# Design review: a minibinder for a Rhodospirillaceae methyltransferase domain protein

Target sequence: MSDELQNLTYAPEIFQVENLEEAKSIILTPEGESSTEERWEKETPYLRDEILKFLEPAKDTLLLDFGCGVGRMAKALIEISGCRVIGVDISQPMRQFAPGYVNSPHFSICSPEVVRALIDNGLQVDCAIAIWILQHCPNVEDEIAMLKSLLKPGGRLFVCNSLQAAVPTDVGWVDTGFDVKSLLAENLEEISRERLSPDHVVPLLSATGFMGKYQKKED

Starting binder sequence: MEEEIERELEEIAEILDRGDGSEEELVKIYFEVIEILEEGISPELVDMGFELLRRISVQLEEIYRR

The two are predicted to dock like this:
Amino acid sequence: MSDELQNLTYAPEIFQVENLEEAKSIILTPEGESSTEERWEKETPYLRDEILKFLEPAKDTLLLDFGCGVGRMAKALIEISGCRVIGVDISQPMRQFAPGYVNSPHFSICSPEVVRALIDNGLQVDCAIAIWILQHCPNVEDEIAMLKSLLKPGGRLFVCNSLQAAVPTDVGWVDTGFDVKSLLAENLEEISRERLSPDHVVPLLSATGFMGKYQKKED
Amino acid sequence: MEEEIERELEEIAEILDRGDGSEEELVKIYFEVIEILEEGISPELVDMGFELLRRISVQLEEIYRR
């Protein structure tokens, strides 16, 4: 079993899109009887409010949105707090559409290769979010280590994630077996980890997802 | 003070306009813009700074694609 998983090829091309509507559908796939629009409208304010409550960003706060897509959460956070956001997304079309969607001078976006180079040269942020992204990372340990190094001492990370991995490969979506919640708690202080509210997300996501709140150790 | 900051941002824009910056130079000016943004400057200069970050990111991406 594990040897066969080692032969799979990561295939992020499934995140390529040609327009904004297609981008929204990839970010929030329909679940059960809920449409993409219904998930977008119901889930976004819920997560925004939880993020705002935990991270408490201000106008001078620098926040990294890891796996930002078209900037759904970045837009929501900037509108309320006025914070500054650097988005990161592997999809070049998402990076092309996001500035227009977010429509804010407080938002910029870069590829994973660019952000890694900047981190290697000392980039740090006040806080970070990773919303529905870590379950898709083939080497999620590397991404968590990167997020840890990116945070200033005492900096906070908000995660919304599936309990099971769903990594895109040349044979489809594969559960690699990574336990993301345990890896996060091994690298950062876990402040809390909760199920998603069944009042604000579809029952499947409430059963299979979690909201985790983490902090980097003070020096 | 803000006149000096605007001058610095304009100089960075000129580097980007030429389009021949090395990886090392592009990373350096990225951090210069980040430091400027942390200084609590006017909204107009914040807008300029973030536009420069976007432009630097694009040029760095092009280098990594080669």
């Amino acid at each position: 079993m594990s040897d066969e998983l080692q032969n799979l090829t990561y295939a992020p091309e499934i995140f390529q899109v040609e327009n904004l509507e297609e981008a929204k559908s990839i970010i929030l796939t329909p679940e059960g009887e809920s449409s993409t629009e219904e998930r977008w409208e119901k889930e976004t304010p819920y997560l925004r409010d939880e993020i705002l409550k935990f991270l408490e960003p201000a106008k001078d706060t620098l926040l990294l949105d890891f796996g930002c897509g078209v900037g759904r959460m970045a837009k929501a956070l900037i509108e309320i707090s006025g914070c500054r956001v650097i988005g990161v997304d592997i999809s070049q079309p998402m990076r092309q559409f996001a500035p227009g969607y977010v429509n804010s001078p407080h938002f910029s976006i870069c590829s994973p290769e660019v952000v890694r180079a900047l981190i290697d040269n000392g980039l740090q942020v006040d806080c970070a979010i990773a919303i529905w992204i870590l379950q898709h990372c083939p080497n999620v340990e590397d991404e968590i280590a990167m997020l840890k190094s990116l945070l200033k001492p005492g900096g906070r990370l908000f995660v919304c994630n599936s309990l099971q991995a769903a990594v895109p490969t040349d044979v489809g979506w594969v559960d690699t077996g990574f336990d993301v919640k345990s890896l996060l708690a091994e690298n950062l202080e876990e402040i809390s980890r909760e199920r998603l509210s069944p009042d604000h997300v579809v029952p499947l996501l409430s059963a299979t997802g979690f909201m985790g709140k983490y902090q980097k150790k003070e020096d | 003070m803000e006149e000096e900051i605007e001058r610095e941002l304009e100089e960075i824009a000129e580097i980007l306009d030429r389009g021949d910056g090395s990886e090392e130079e592009l990373v350096k000016i990225y951090f210069e813009v980040i430091e400027i943004l942390e200084e609590g400057i006017s909204p107009e200069l914040v807008d300029m700074g973030f536009e420069l970050l976007r432009r630097i990111s694009v040029q760095l991406e092009e280098i990594y694609r080669r």

The target is a methyltransferase type 11 domain-containing protein from a Rhodospirillaceae bacterium. The 66-residue binder meets it with two helices. Helix 2 lies against target Leu118, Asn121, Gly122 and Leu123 and reaches Arg84. Helix 3 runs from the target's Pro105–His106 loop, along the Phe107–Cys110 strand, to the helix carrying Val114 and Ala117.

All structures and binding effects here are computed estimates, which experiments would have to confirm.

## 1. Val27Ile

Val27Ile leaves computed binding about level with the starting design. Both side chains rest against target Asn121 from helix 2, so the extra carbon appears to add little, although binder Phe50 picks up a contact with target Ser108. The starting sequence remains the working design.

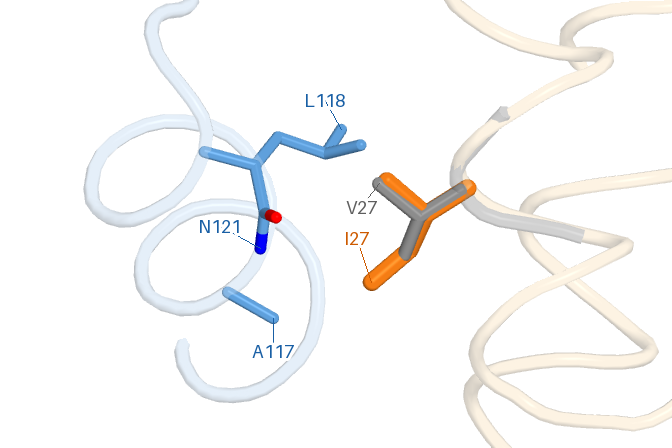
Val27Ile beside target Ala117, Leu118 and Asn121, with the old side chain in gray, the new one in orange and target residues in blue. Here and below, any dashes link polar atoms that lie close in one sampled model; the discussion ignores those that don't recur across predictions.

## 2. Phe31Trp + Asp47Leu

Phe31Trp + Asp47Leu is predicted to bind far worse. In the working design, Phe31 on helix 2 covers target Leu118 and Asn121 through Leu123, while Asp47 on helix 3 meets target Pro105. The variant cannot be placed reliably on the target. The larger ring may crowd its patch, but neither edit can be singled out, and both are dropped.

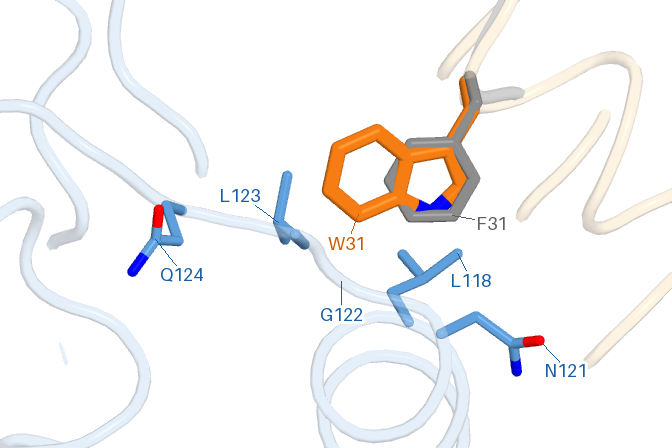
Phe31Trp, with the variant laid onto the earlier pose, near target Leu118, Asn121, Gly122 and Leu123.

## 3. Glu23Met

With Glu23Met, computed binding goes down sharply. Glu23 on helix 2 only grazes target Ala117, and methionine finds no lasting partner. These contacts do not explain so large a loss. The working design keeps Glu23.

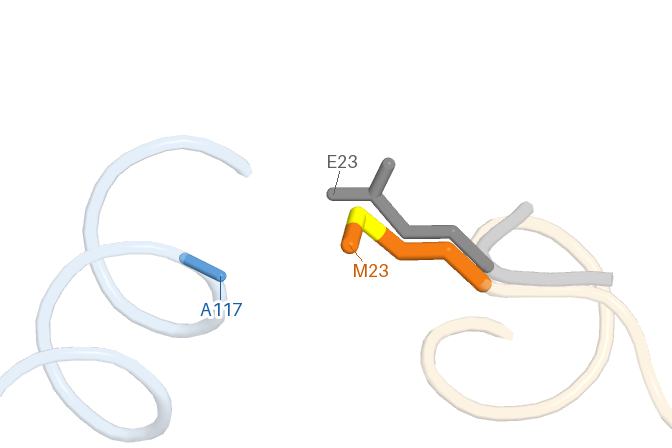
Glu23Met shown with target Ala117.

## 4. Phe50Met

Phe50Met is expected to give a stronger binder. On helix 3, phenylalanine lies against target Arg84, Pro105 and His106; methionine keeps Arg84 and His106 and exchanges Pro105 for Phe107. Binder Arg54 also trades its hydrogen bond to the target Phe107 backbone for one from its own backbone to target Ser108. A slimmer, flexible side chain may let the helix settle more comfortably along the strand. Met50 joins the working design.

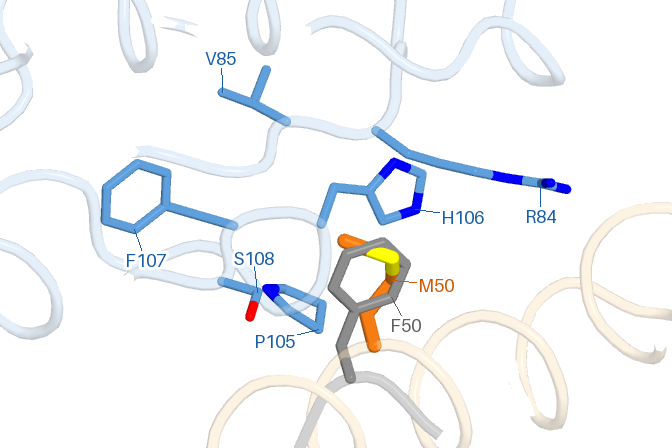
Phe50Met among target Arg84, Pro105, His106, Phe107 and Ser108.

## 5. Val46Gln

Val46Gln scores far below the working design. Valine, one turn before Met50, leans on target Arg84, whereas glutamine holds no consistent contact. A compact nonpolar group probably suits the flank of that arginine better than a long polar one that favors water. Val46 stays.

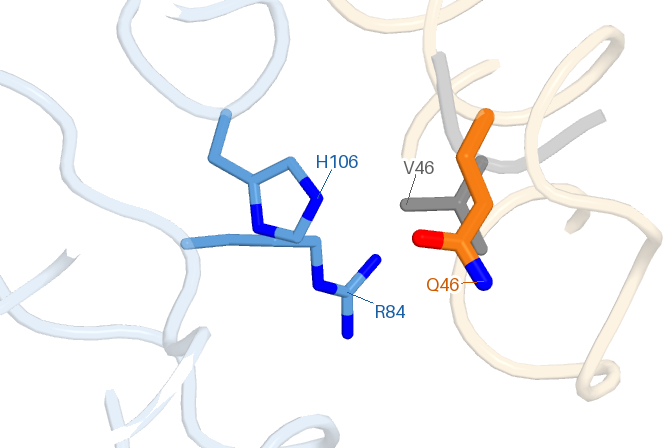
Val46Gln next to target Arg84 and His106.

## 6. Glu38Tyr + Pro43Glu

Computed binding goes up with Glu38Tyr + Pro43Glu. On helix 2, Glu38 only brushes target Arg84 and Lys152, but tyrosine sits against target Leu62 and Asp126 and hydrogen bonds to Asp126 and Lys152. Its hydroxyl can both donate and accept, which suits such an acid and base pair.

On helix 3, Pro43 has no stable partner, while glutamate forms a salt bridge with target Lys59 and a hydrogen bond to target His106. Both edits add contacts, so their shares of the gain are unknown. Both are carried forward.

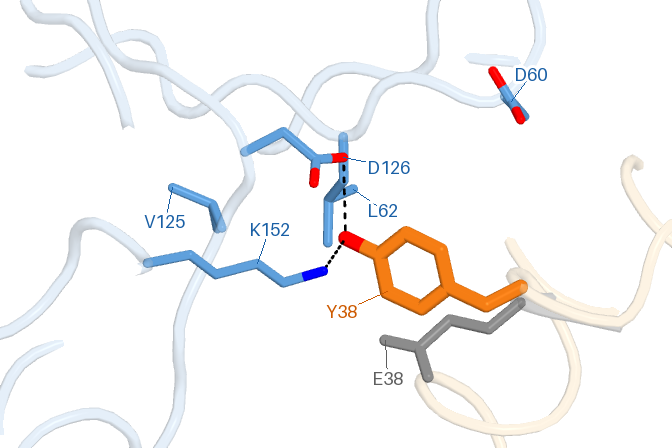
Glu38Tyr with target Leu62, Asp126 and Lys152.

## 7. Tyr30His + Tyr38Glu

The Tyr30His + Tyr38Glu variant is expected to be a much weaker binder. His30 on helix 2 still meets target Leu118, though with a smaller, more polar ring. Glu38 makes a salt bridge with target Lys152 but gives up the tyrosine's contacts with target Leu62 and Asp126. Binder Glu43 also loses its hydrogen bond to target His106, and binder Glu61 its contact with target Ser111. Either edit could be responsible, and both tyrosines stay.

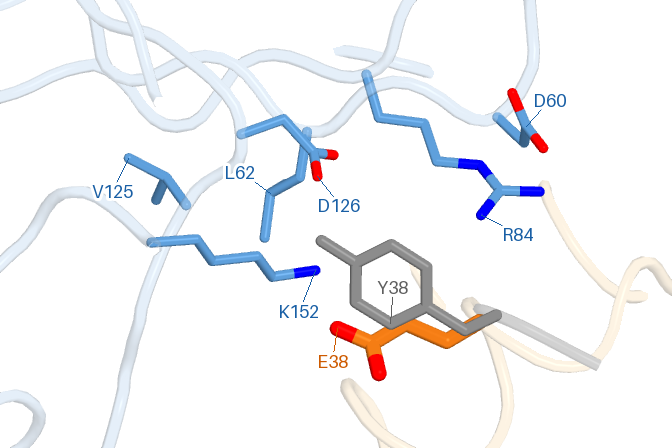
Tyr38Glu with target Leu62, Arg84, Asp126 and Lys152.

## 8. Asp47Gly

Asp47Gly is predicted to bind better. Aspartate rests on target Pro105, which glycine hardly reaches. The backbone of binder Met50 gains a hydrogen bond to target Ser108, while binder Glu61 loses contact with target Ser111. Glycine usually costs helix stability, but removing this side chain may let helix 3 approach the strand more closely. The working design takes Gly47.

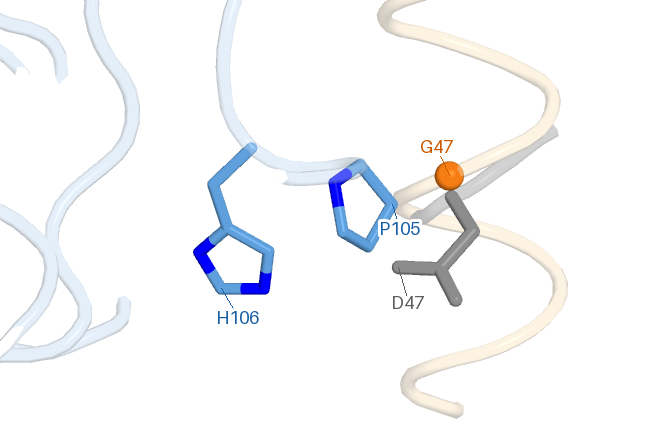
Asp47Gly opposite target Pro105 and His106.

## 9. Leu53Gln + Glu61Arg

Leu53Gln + Glu61Arg sends computed binding steeply down. Before these helix 3 edits, Leu53 lightly touches target Ile86 and Ser108, and Glu61 forms a salt bridge with target Arg95. Afterward there is no dependable model of the complex. Repulsion between the two arginines is a plausible cause, but losing a leucine could also disturb the binder's own packing. Neither edit is kept.

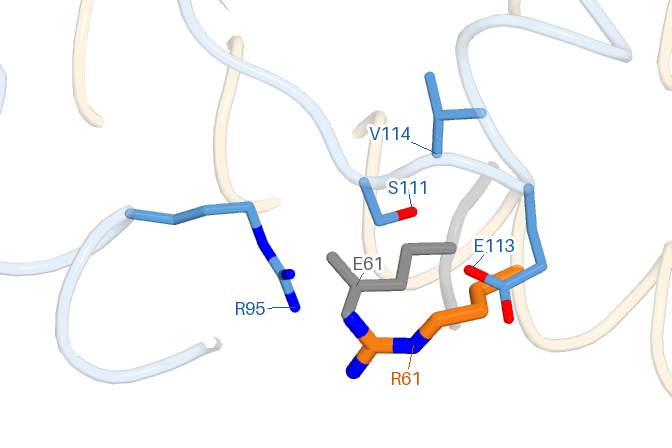
Glu61Arg shown with target Arg95, Ser111, Glu113 and Val114.

## 10. Phe31Met + Met50Tyr

The pair Phe31Met + Met50Tyr scores far below the working design. Met31 retains target Gly122 and Leu123 but lets go of Asn121. Tyr50 adds target Pro105 to the methionine's contacts, yet loses the backbone hydrogen bond to target Ser108.

Binder Arg54 returns to bonding with the target Phe107 backbone, as it does alongside Phe50, and binder Ser57 loses its bond to the target Ile109 backbone. This suggests that a ring at position 50 seats the helix less well, although Met31 may share in the loss. Both edits are discarded.

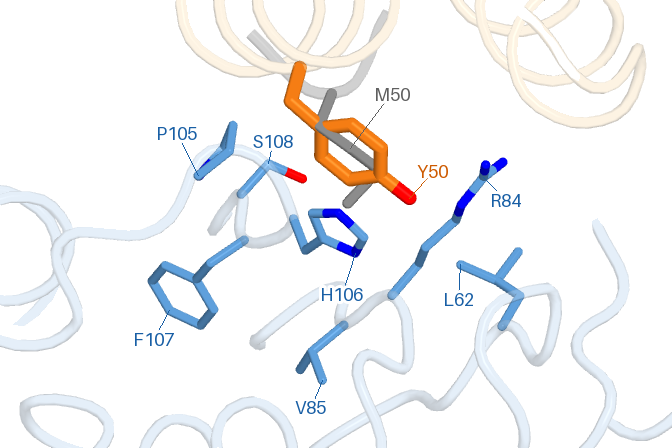
Met50Tyr among target Arg84, Pro105, His106, Phe107 and Ser108.

## 11. Ile34Val

Ile34Val is predicted to bind about as well as the working design. Isoleucine on helix 2 presses on target Leu123, while the shorter valine only skims target Leu62 and Leu123. Binder Tyr30 now reaches that same Leu123, perhaps making up the difference. Ile34 is retained.

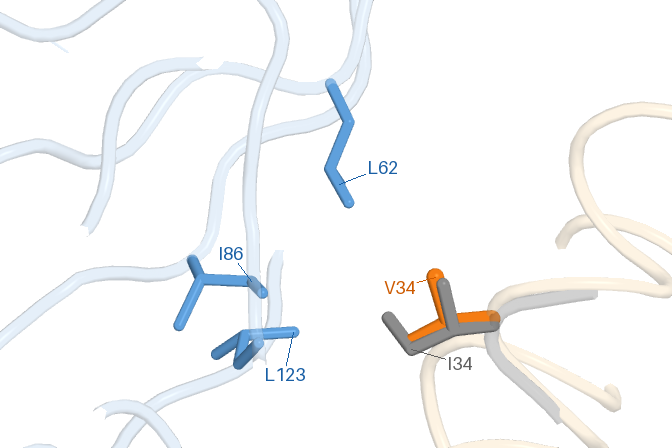
Ile34Val near target Leu62, Ile86 and Leu123.

## 12. Ser57Ile

Ser57Ile is expected to make a far weaker binder. Serine on helix 3 touches target Cys110 and hydrogen bonds to the target Ile109 backbone. Isoleucine loses that bond and contacts target Cys110 and Val114. Binder Met50 and Arg54 both lose their backbone bonds to target Ser108, while binder Glu61 gains bonds to target Ser111. The branched side chain may wedge the helix away from the strand. Ser57 stays.

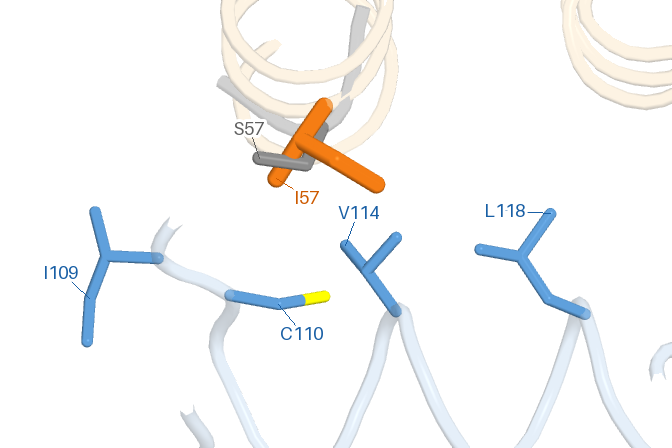
Ser57Ile facing target Ile109, Cys110, Val114 and Leu118.

## 13. Tyr38Trp

Computed binding goes down with Tyr38Trp. The hydrogen bonds to target Asp126 and Lys152 disappear, and tryptophan lies against target Leu62, Arg84 and His106 instead. The binder shifts: its Phe31 and Ile34 lose contacts along target Asn121 through Leu123, and its Glu23 bonds to target Asn121 but nears the like-charged Asp120. More aromatic surface apparently cannot replace the tyrosine's fit and hydroxyl, so Tyr38 remains.

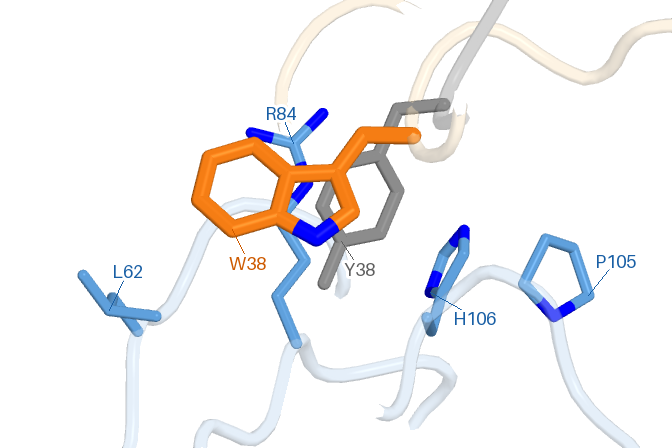
Tyr38Trp, with the old binder laid onto the new pose, beside target Leu62, Arg84, Pro105 and His106.

## 14. Ser57Ala

Ser57Ala scores about level with the working design. Alanine keeps the contact with target Cys110 and gives up the hydrogen bond to target Ile109. That bond therefore seems dispensable, which points to bulk as the problem in step 12. The working design is unchanged.

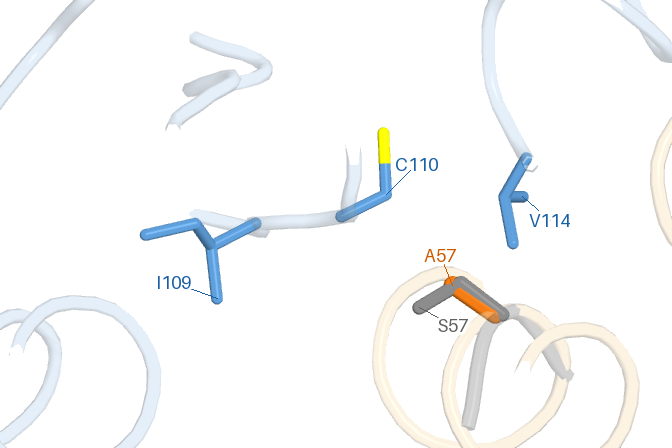
Ser57Ala facing target Ile109, Cys110 and Val114.

## 15. Ile34Val + Ser57Ala

Computed binding holds roughly steady with Ile34Val + Ser57Ala. Each edit behaves as it does alone: Val34 eases off target Leu123 as binder Tyr30 reaches it, and Ala57 touches target Cys110 without the serine's hydrogen bond. The smaller side chains appear compatible, but neither is adopted.

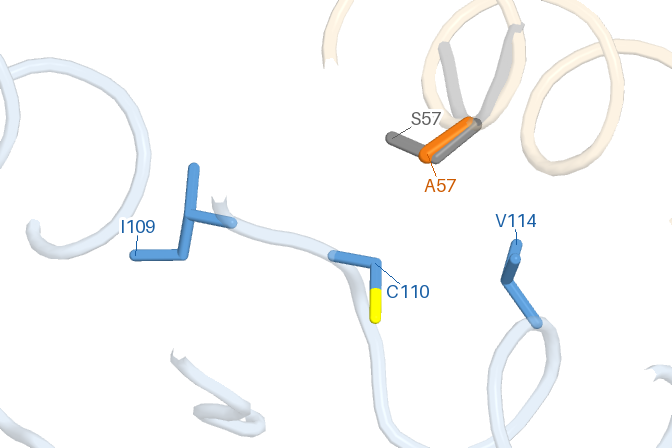
Ser57Ala in the paired variant, with target Ile109, Cys110 and Val114.

## 16. Phe31Leu

Phe31Leu makes little difference to predicted binding. Leucine keeps target Asn121 and Leu123 but loses Gly122. Binder Ile34 gains a contact with target Leu62, and binder Glu61 a hydrogen bond to the target Ser111 backbone. An aromatic ring seems unnecessary here, though with no gain the working design keeps Phe31.

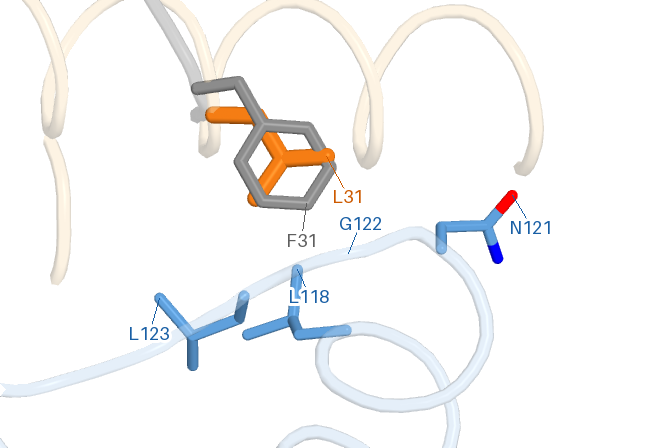
Phe31Leu near target Leu118, Asn121, Gly122 and Leu123.

## The final design

The best design is the working design reached in step 8. It carries Glu38Tyr + Pro43Glu + Asp47Gly + Phe50Met and is predicted to bind far better than the start, with a confidently modelled interface.

Final sequence: MEEEIERELEEIAEILDRGDGSEEELVKIYFEVIEILYEGISEELVGMGMELLRRISVQLEEIYRR

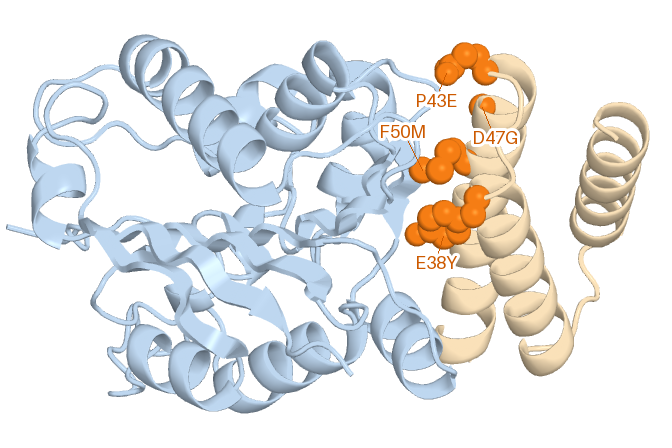
The final complex, with the target in pale blue, the binder in pale orange and side chains that differ from the start as orange spheres.

## What this target wants from a binder

The predictions favor a helix 3 that fits closely along the target's Phe107–Cys110 strand, with backbone hydrogen bonds to Ser108. On the binder, that means glycine at 47, flexible methionine at 50 and a small serine or alanine at 57, with nonpolar Val46 against target Arg84. Toward the ends of the helix, binder Glu43 bonds to target His106, binder Glu61 pairs with target Arg95, and binder Leu60 and Tyr64 cover target Val114, though none of these four is tested alone.

On helix 2, the predictions favor tyrosine at 38, bridging target Asp126 and Lys152, and hydrophobic side chains over target Leu118 through Leu123. Conservative swaps at binder positions 27, 31 and 34 are tolerated.

They argue against bulk at binder position 57, aromatic rings at 50, glutamine at 46, tryptophan at 38 and, for unclear reasons, methionine at 23. Phe31Trp + Asp47Leu, Tyr30His + Tyr38Glu, Leu53Gln + Glu61Arg and Phe31Met + Met50Tyr are strongly disfavored as pairs, with the cost of each single edit unresolved.